Mutating a helical minibinder against a Kosakonia DUF7480 protein

The site on this DUF7480 domain-containing protein from Kosakonia poses a problem of mixed chemistry. Proline-rich loops and nonpolar side chains lie among acidic and basic groups, so a binder has to cover hydrophobic surface without stranding a charge away from water or a partner. The binder here has 65 residues and three helices. All structures and effects on binding described below come from computational prediction, not from experiment.

Target sequence: MKKMVLVGLSVLSLAACHQNPQPPQLRAKAVANADNVCVLVQPEGDEKVAIVKIAEVGDPQNALEKYDINDTAASSDTCMPTYGYKFEKGHSYNFTVYLDSDEKREKAIIPSSRIFSVGFAVRDNNGNTEIFSDN

Starting binder: SRREEYERQIAILKQLLDGDVEFQNQLGKFKEKYPPGEYTDEQYEQFLKKILEEMIEYYEKALQQ

Computed backbone of the complex, before any changes:
């Protein structure tokens, strides 16, 4: 009687291979600025830069994290700070920026932060820095 | 003080993560930012929880400065 019940249980065990959900992240833009990397974001309202995270793809020891950044304001035409992080030609990086709003925090609006990210590769083009990003 | 504000924010966020009534209110407001039907209710919940956990880490790291 009803061997299909046992088969159904086996199929349910396969469904247990679910992924952890990832928060939606907004896209930053990475461009070359002379021999430097410039990361741009799209601020709203009174947002300021609160956190910068930079990491090399495939080399987690080559990372920088800066917290509690007290910039006056974020601007869509100003490069995100890099704090002296060195971007090397032939290497790839992930760059993450948190923008935080004092107005949202004072009004108890949660979350008060938005997260921007971009992955990119730095390449040499005849002595010039070239940025190749997946956005 | 900044330390007292950060400690207060951490306490608020940890209380929200315990799944109280205010978490459900914040989840409702959070979901309004997205097109209907893009994610399941469970996915929205996990998105918000992840964001709150990252905010706690932010404040905890800032207290270490």
């Amino acid at each position: 009687m009803k061997k299909m019940v046992l088969v159904g249980l086996s199929v349910l065990s396969l469904a247990a291979c679910h992924q952890n959900p990832q928060p939606p992240q907004l896209r930053a833009k990475a461009v070359a600025n002379a021999d430097n990397v410039c990361v741009l974001v799209q601020p709203e309202g009174d947002e300021k830069v609160a956190i910068v995270k930079i990491a090399e793809v495939g080399d987690p020891q080559n990372a920088l994290e800066k917290y509690d950044i007290n910039d006056t304001a974020a601007s869509s035409d100003t490069c995100m700070p890099t704090y002296g992080y060195k971007f090397e030609k032939g290497h790839s990086y992930n760059f993450t920026v948190y923008l935080d709003s004092d107005e949202k925090r004072e009004k108890a609006i949660i979350p008060s932060s938005r997260i921007f990210s971009v992955g990119f590769a730095v390449r040499d083009n005849n002595g010039n820095t070239e940025i190749f990003s997946d956005n | 003080s900044r330390r007292e504000e950060y400690e207060r924010q951490i306490a608020i966020l940890k209380q929200l993560l315990d799944g109280d009534v205010e978490f459900q209110n914040q989840l409702g407001k959070f979901k309004e930012k997205y097109p209907p039907g893009e994610y399941t209710d469970e996915q929205y919940e996990q998105f918000l929880k992840k964001i709150l956990e990252e905010m706690i880490e932010y404040y905890e790291k800032a207290l270490q400065q």

Each step mutates the incumbent, the best design so far, and is compared with it. Mutations are always in the binder.

Step 1. Y6->K replaces a helix 1 tyrosine that rests against target D68 and hydrogen-bonds to it. The calculation disfavors the change, and no reliable binding mode emerges. Lysine could in principle pair with aspartate, but a flexible charged chain may be a poor substitute for the ring's broad surface.

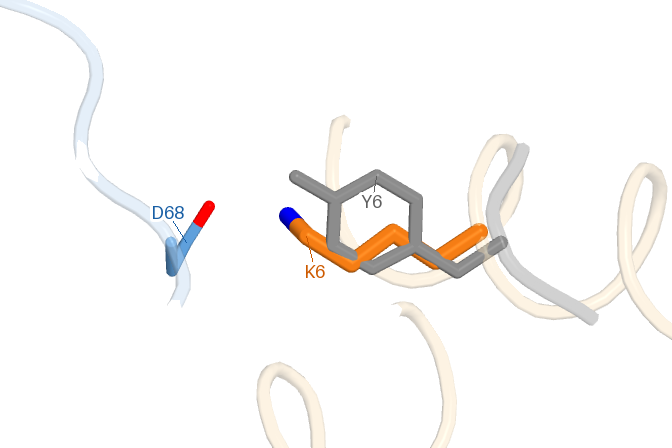
Y6->K beside target D68, with the old side chain in gray, the new one in orange and target residues in blue. Each close-up shows one of several predicted models, with close polar atoms joined by dashes; the description keeps to bonds found in a majority of the models.

Step 2. L16->N alters a helix 1 leucine in contact with target I110. The mutant ranks lower, and its placement on the target becomes uncertain. An isoleucine side chain offers an amide no hydrogen bonds, so the likely cost is lost hydrophobic contact.

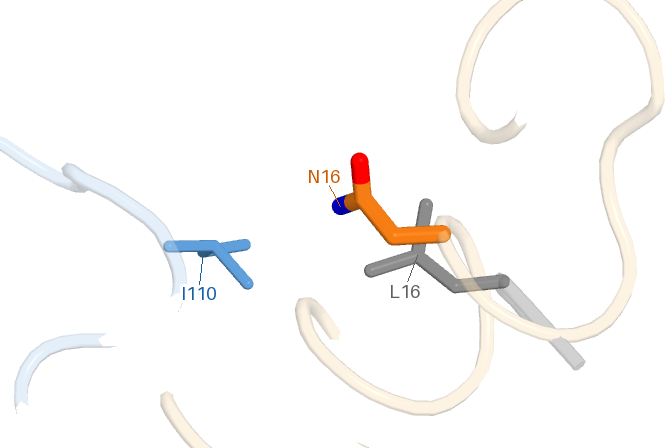
L16->N beside target I110.

Step 3. E54->A trims a helix 3 glutamate that lies against target Y98 and hydrogen-bonds to it. The ranking is essentially unchanged, and the incumbent stays. Alanine still touches Y98, which suggests that the hydrogen bond adds little.

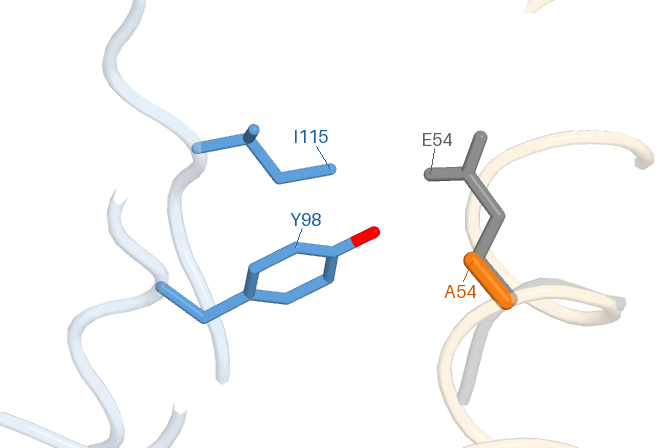
E54->A with target Y98 and I115.

Step 4. Q9->R puts a positive charge in place of the helix 1 glutamine lying along target R105. This design is predicted to bind worse. The model cannot place it with confidence, and repulsion between the arginines may contribute.

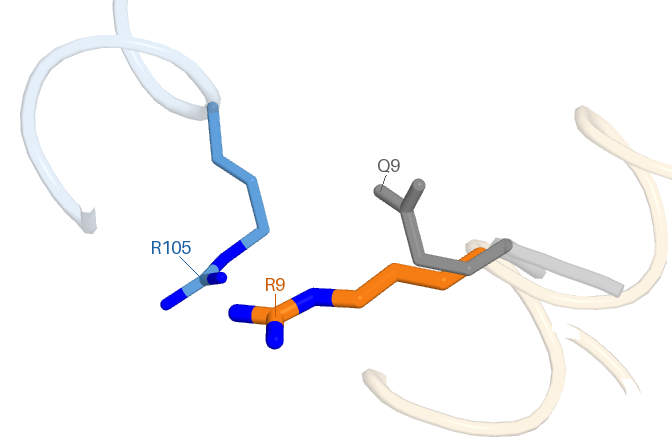
Q9->R beside target R105.

Step 5. Q9->L offers target R105 a nonpolar neighbor instead of that glutamine. It too is computed to be unfavorable, with no dependable geometry. Repulsion cannot explain both results, so the position may prefer a neutral, polar side chain next to the arginine.

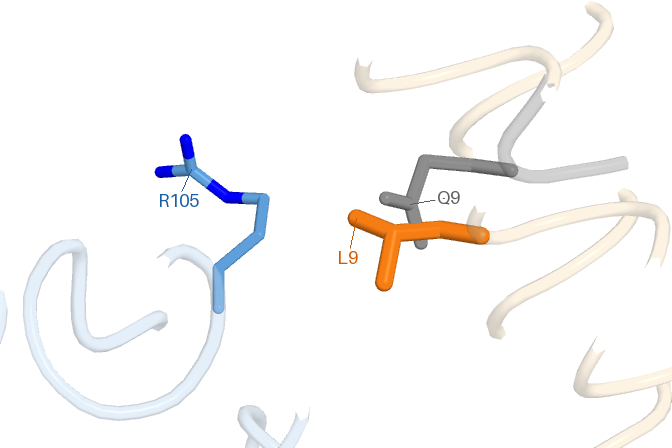
Q9->L beside target R105.

Step 6. L52->F enlarges a helix 3 leucine that only grazes target I110. The variant ranks lower and has no well-defined bound arrangement. The ring may be too bulky for the space available.

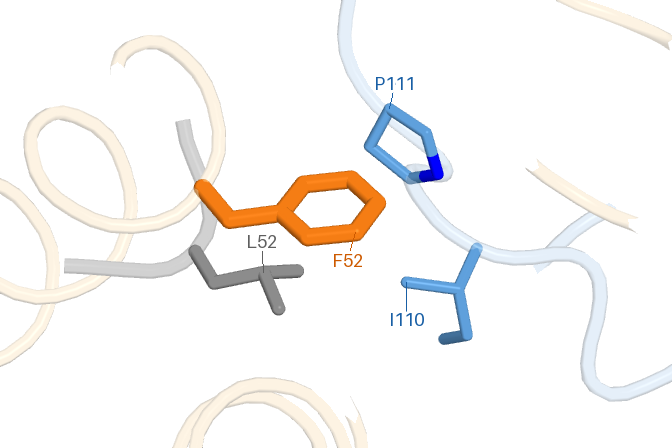
L52->F with target I110 and P111.

Step 7. L52->V shrinks the same leucine at the edge of target I110. The calculation is indifferent, so leucine remains. Valine keeps the faint contact, consistent with a position that tolerates less bulk more readily than more.

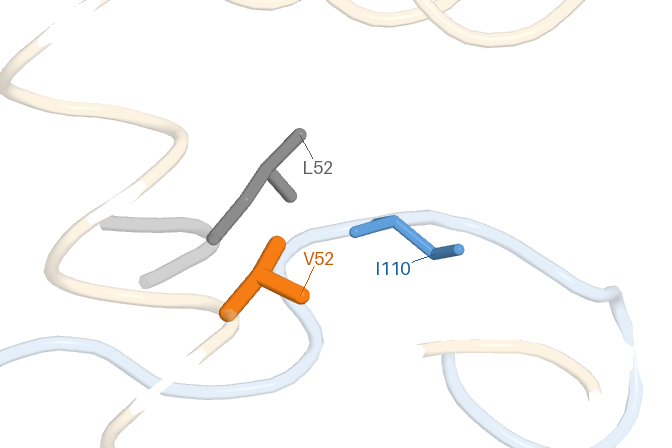
L52->V beside target I110.

Step 8. Q26->F + L48->F changes a helix 2 glutamine resting on target I110 and a helix 3 leucine that just brushes target P111. The modelled interface improves greatly, and this becomes the incumbent. F26 lies against I110, while F48 reaches both I110 and P111. Binder Y6 also gains a hydrogen bond to target K48 and contact with R105. Aromatic rings plausibly cover this nonpolar loop more fully, though neither mutation can be credited alone.

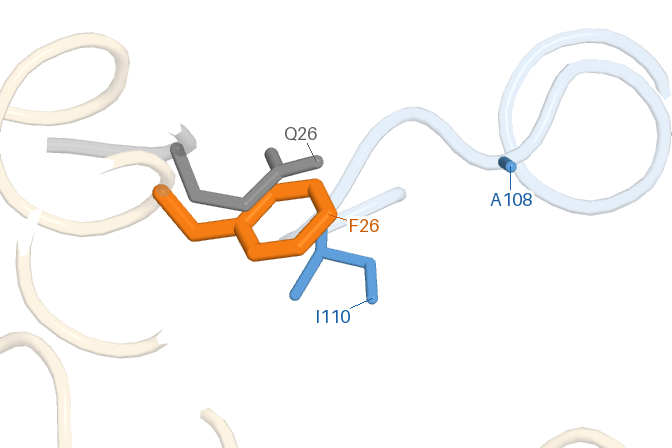
Q26->F, one of the paired mutations, with target A108 and I110.

Step 9. K61->W replaces a helix 3 lysine that leans on target Y67. The calculation favors it, and it is carried forward. Tryptophan spans target Y67, D68 and I69, and binder Y58 gains contact with D68. The broad indole probably suits this aromatic and aliphatic surface well enough to outweigh losses elsewhere, including the hydrogen bond from binder Y6 to target K48.

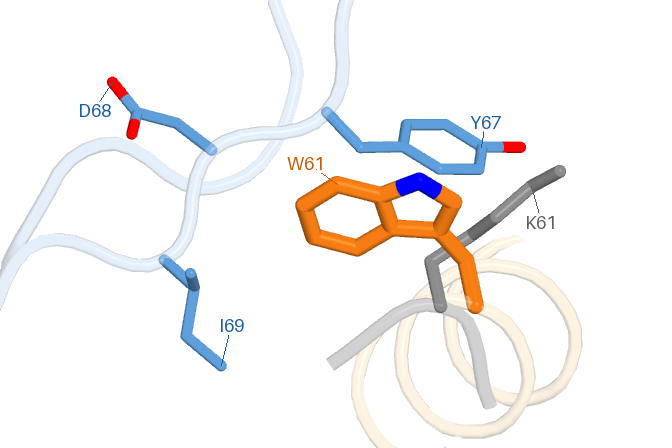
K61->W with target Y67, D68 and I69.

Step 10. M55->K changes a helix 3 methionine that now sits against target D100 and S113. Predicted binding is far worse, and no trustworthy complex is obtained. Although D100 is acidic, the lysine may lose too much hydration in the interface for a salt bridge to compensate.

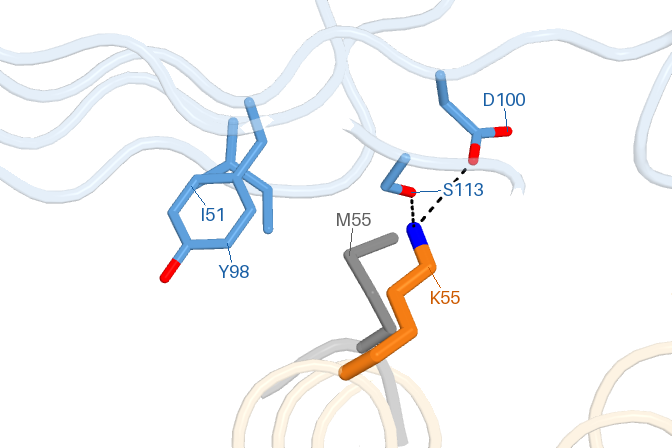
M55->K with target I51, Y98, D100 and S113.

Step 11. G28->A + I51->Q combines a helix 2 glycine that has no persistent target contact with the helix 3 isoleucine nestled against target P111 and I115. The pair is strongly disfavored, leaving the binding mode unresolved. An amide among nonpolar groups is a plausible cause, but the alanine could also disturb the binder's fold.

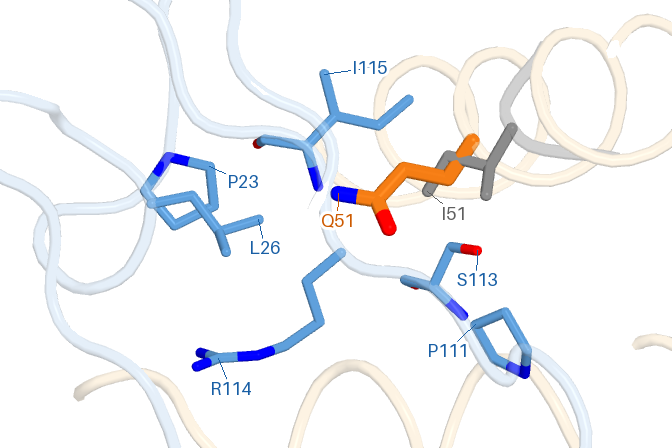
I51->Q, one of the paired mutations, with target P23, L26, P111 and I115 among its surroundings.

Step 12. F47->I + E57->Y alters two helix 3 residues: a phenylalanine lying along target P21 through P24, and a glutamate in marginal contact with target Y67. The design ranks far lower. It docks differently, with I47 on target Y67 and I69, and Y57 on target R105 and I110. Losing the ring against the prolines may release the original arrangement, though the two effects cannot be separated.

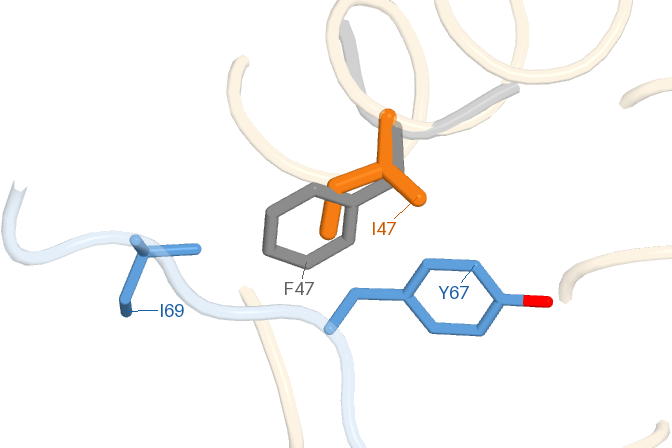
F47->I with target Y67 and I69, the old binder superimposed on the new pose.

Step 13. F26->L + Q46->R changes the phenylalanine on target I110 and a helix 3 glutamine that skims target P21. The modelled interface deteriorates sharply. L26 still meets I110, but R46 finds no lasting partner, the binder shifts, and binder L13 loses I110. The smaller side chain may cover the loop less well, or the new charge may be responsible.

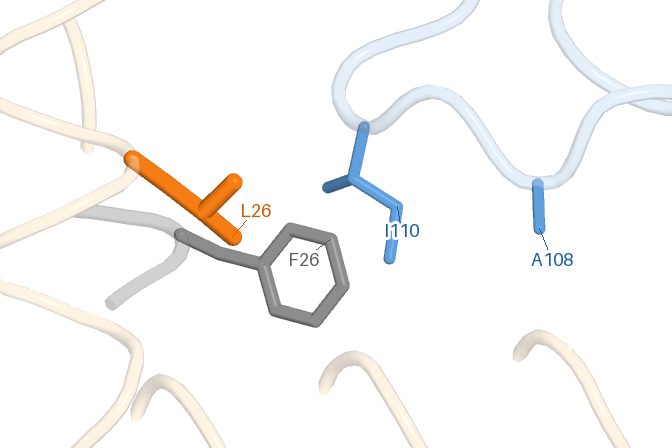
F26->L, one of the paired mutations, with target A108 and I110.

Step 14. W61->L + A62->L replaces the tryptophan across target Y67, D68 and I69, along with the neighboring alanine that lightly touches I69. The combination is computed to be unfavorable. The binder moves, bringing both leucines onto target I51, while L61 keeps Y67 but gives up D68 and I69. Loss of the indole and added bulk at position 62 are both possible causes.

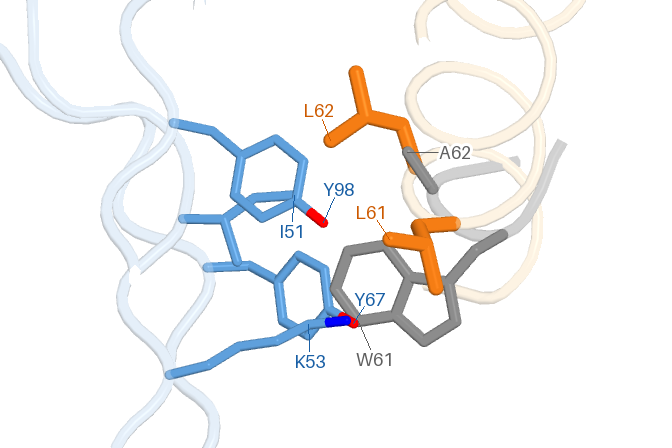
W61->L + A62->L with target I51, K53, Y67 and Y98, the old binder superimposed on the new pose.

Step 15. I51->A shortens the binder isoleucine against target P111 and I115, this time with no accompanying mutation. The design is predicted to bind much worse. Alanine scarcely reaches I115, the binder slips, and binder F30 loses target P111. Read alongside step 11, this suggests that the position needs a side chain both nonpolar and large enough to fill the space.

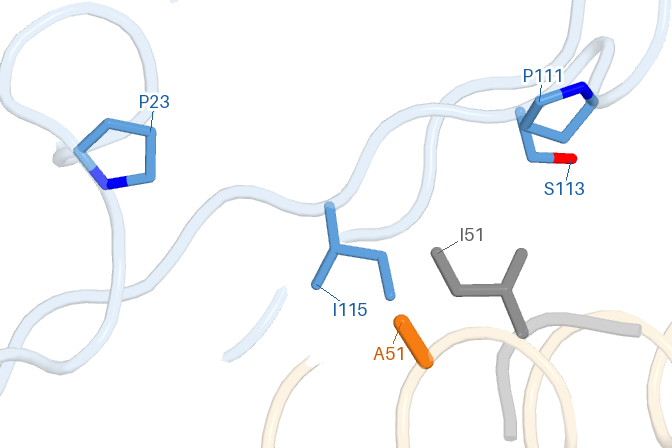
I51->A with target P23, P111, S113 and I115.

Step 16. Q43->L replaces a helix 3 glutamine on the fringe of target P21. The mutant ranks higher and takes over as incumbent. Leucine makes fuller contact with P21, probably a better match for proline's hydrocarbon ring. Nearby contacts rearrange: binder F47 leaves target Q22 and P24, and binder K33 gains a salt bridge to target E44. That bridge also appeared in step 13, so it does not guarantee improvement.

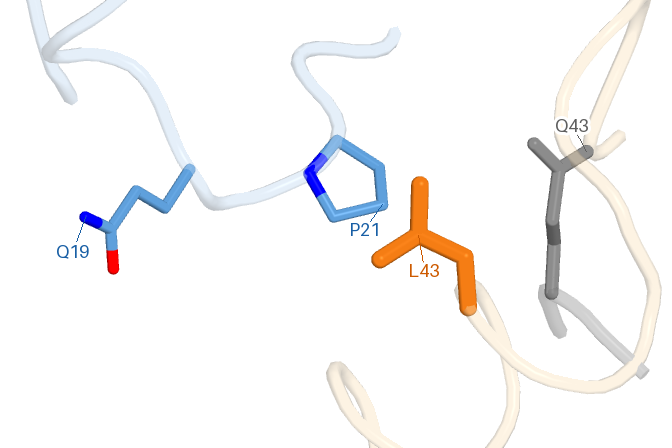
Q43->L with target Q19 and P21.

Step 17. Y58->F removes the hydroxyl from a helix 3 tyrosine that contacts target A50, I51, Y67 and D68 and hydrogen-bonds to the D68 backbone. The calculation shows no clear preference, and tyrosine is retained. Phenylalanine keeps the ring contacts and adds I69, suggesting that the ring matters more than the hydrogen bond.

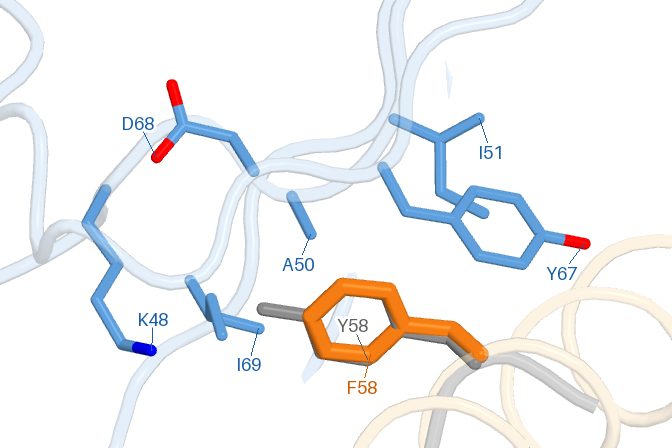
Y58->F with target K48, A50, I51, Y67, D68 and I69.

The best design is the one from step 16, carrying Q26->F + Q43->L + L48->F + K61->W. It ranks far above the start, and its interface is predicted with confidence.

Final binder: SRREEYERQIAILKQLLDGDVEFQNFLGKFKEKYPPGEYTDELYEQFFKKILEEMIEYYEWALQQ

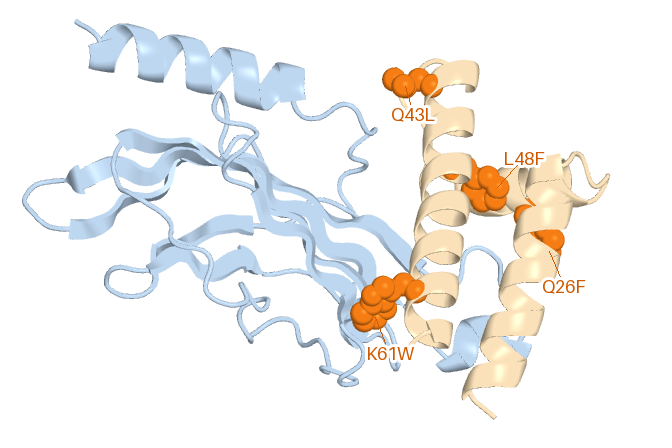
The final complex, with the target in pale blue, the binder in pale orange and the side chains that differ from the start as orange spheres.

For this target, the predictions favor nonpolar coverage of three areas. At target I110, P111 and I115, they favor leucine at binder position 16, isoleucine at 51 and phenylalanines at 26 and 48, the last two supported as a pair. At the proline-rich loop around target P21, they favor leucine at binder position 43 and, less certainly, phenylalanine at 47. Around target Y67 to I69, they favor tryptophan at binder position 61, with either tyrosine or phenylalanine at 58.

Near the target's charged groups, the modelled preference is to keep binder Y6, Q9 and M55, whereas the hydrogen bonds of binder E54 and Y58 appear dispensable. The calculations argue against shrinking binder position 51, enlarging 52 to phenylalanine, putting amides against the hydrophobic loop, or introducing lysine merely because an aspartate is close.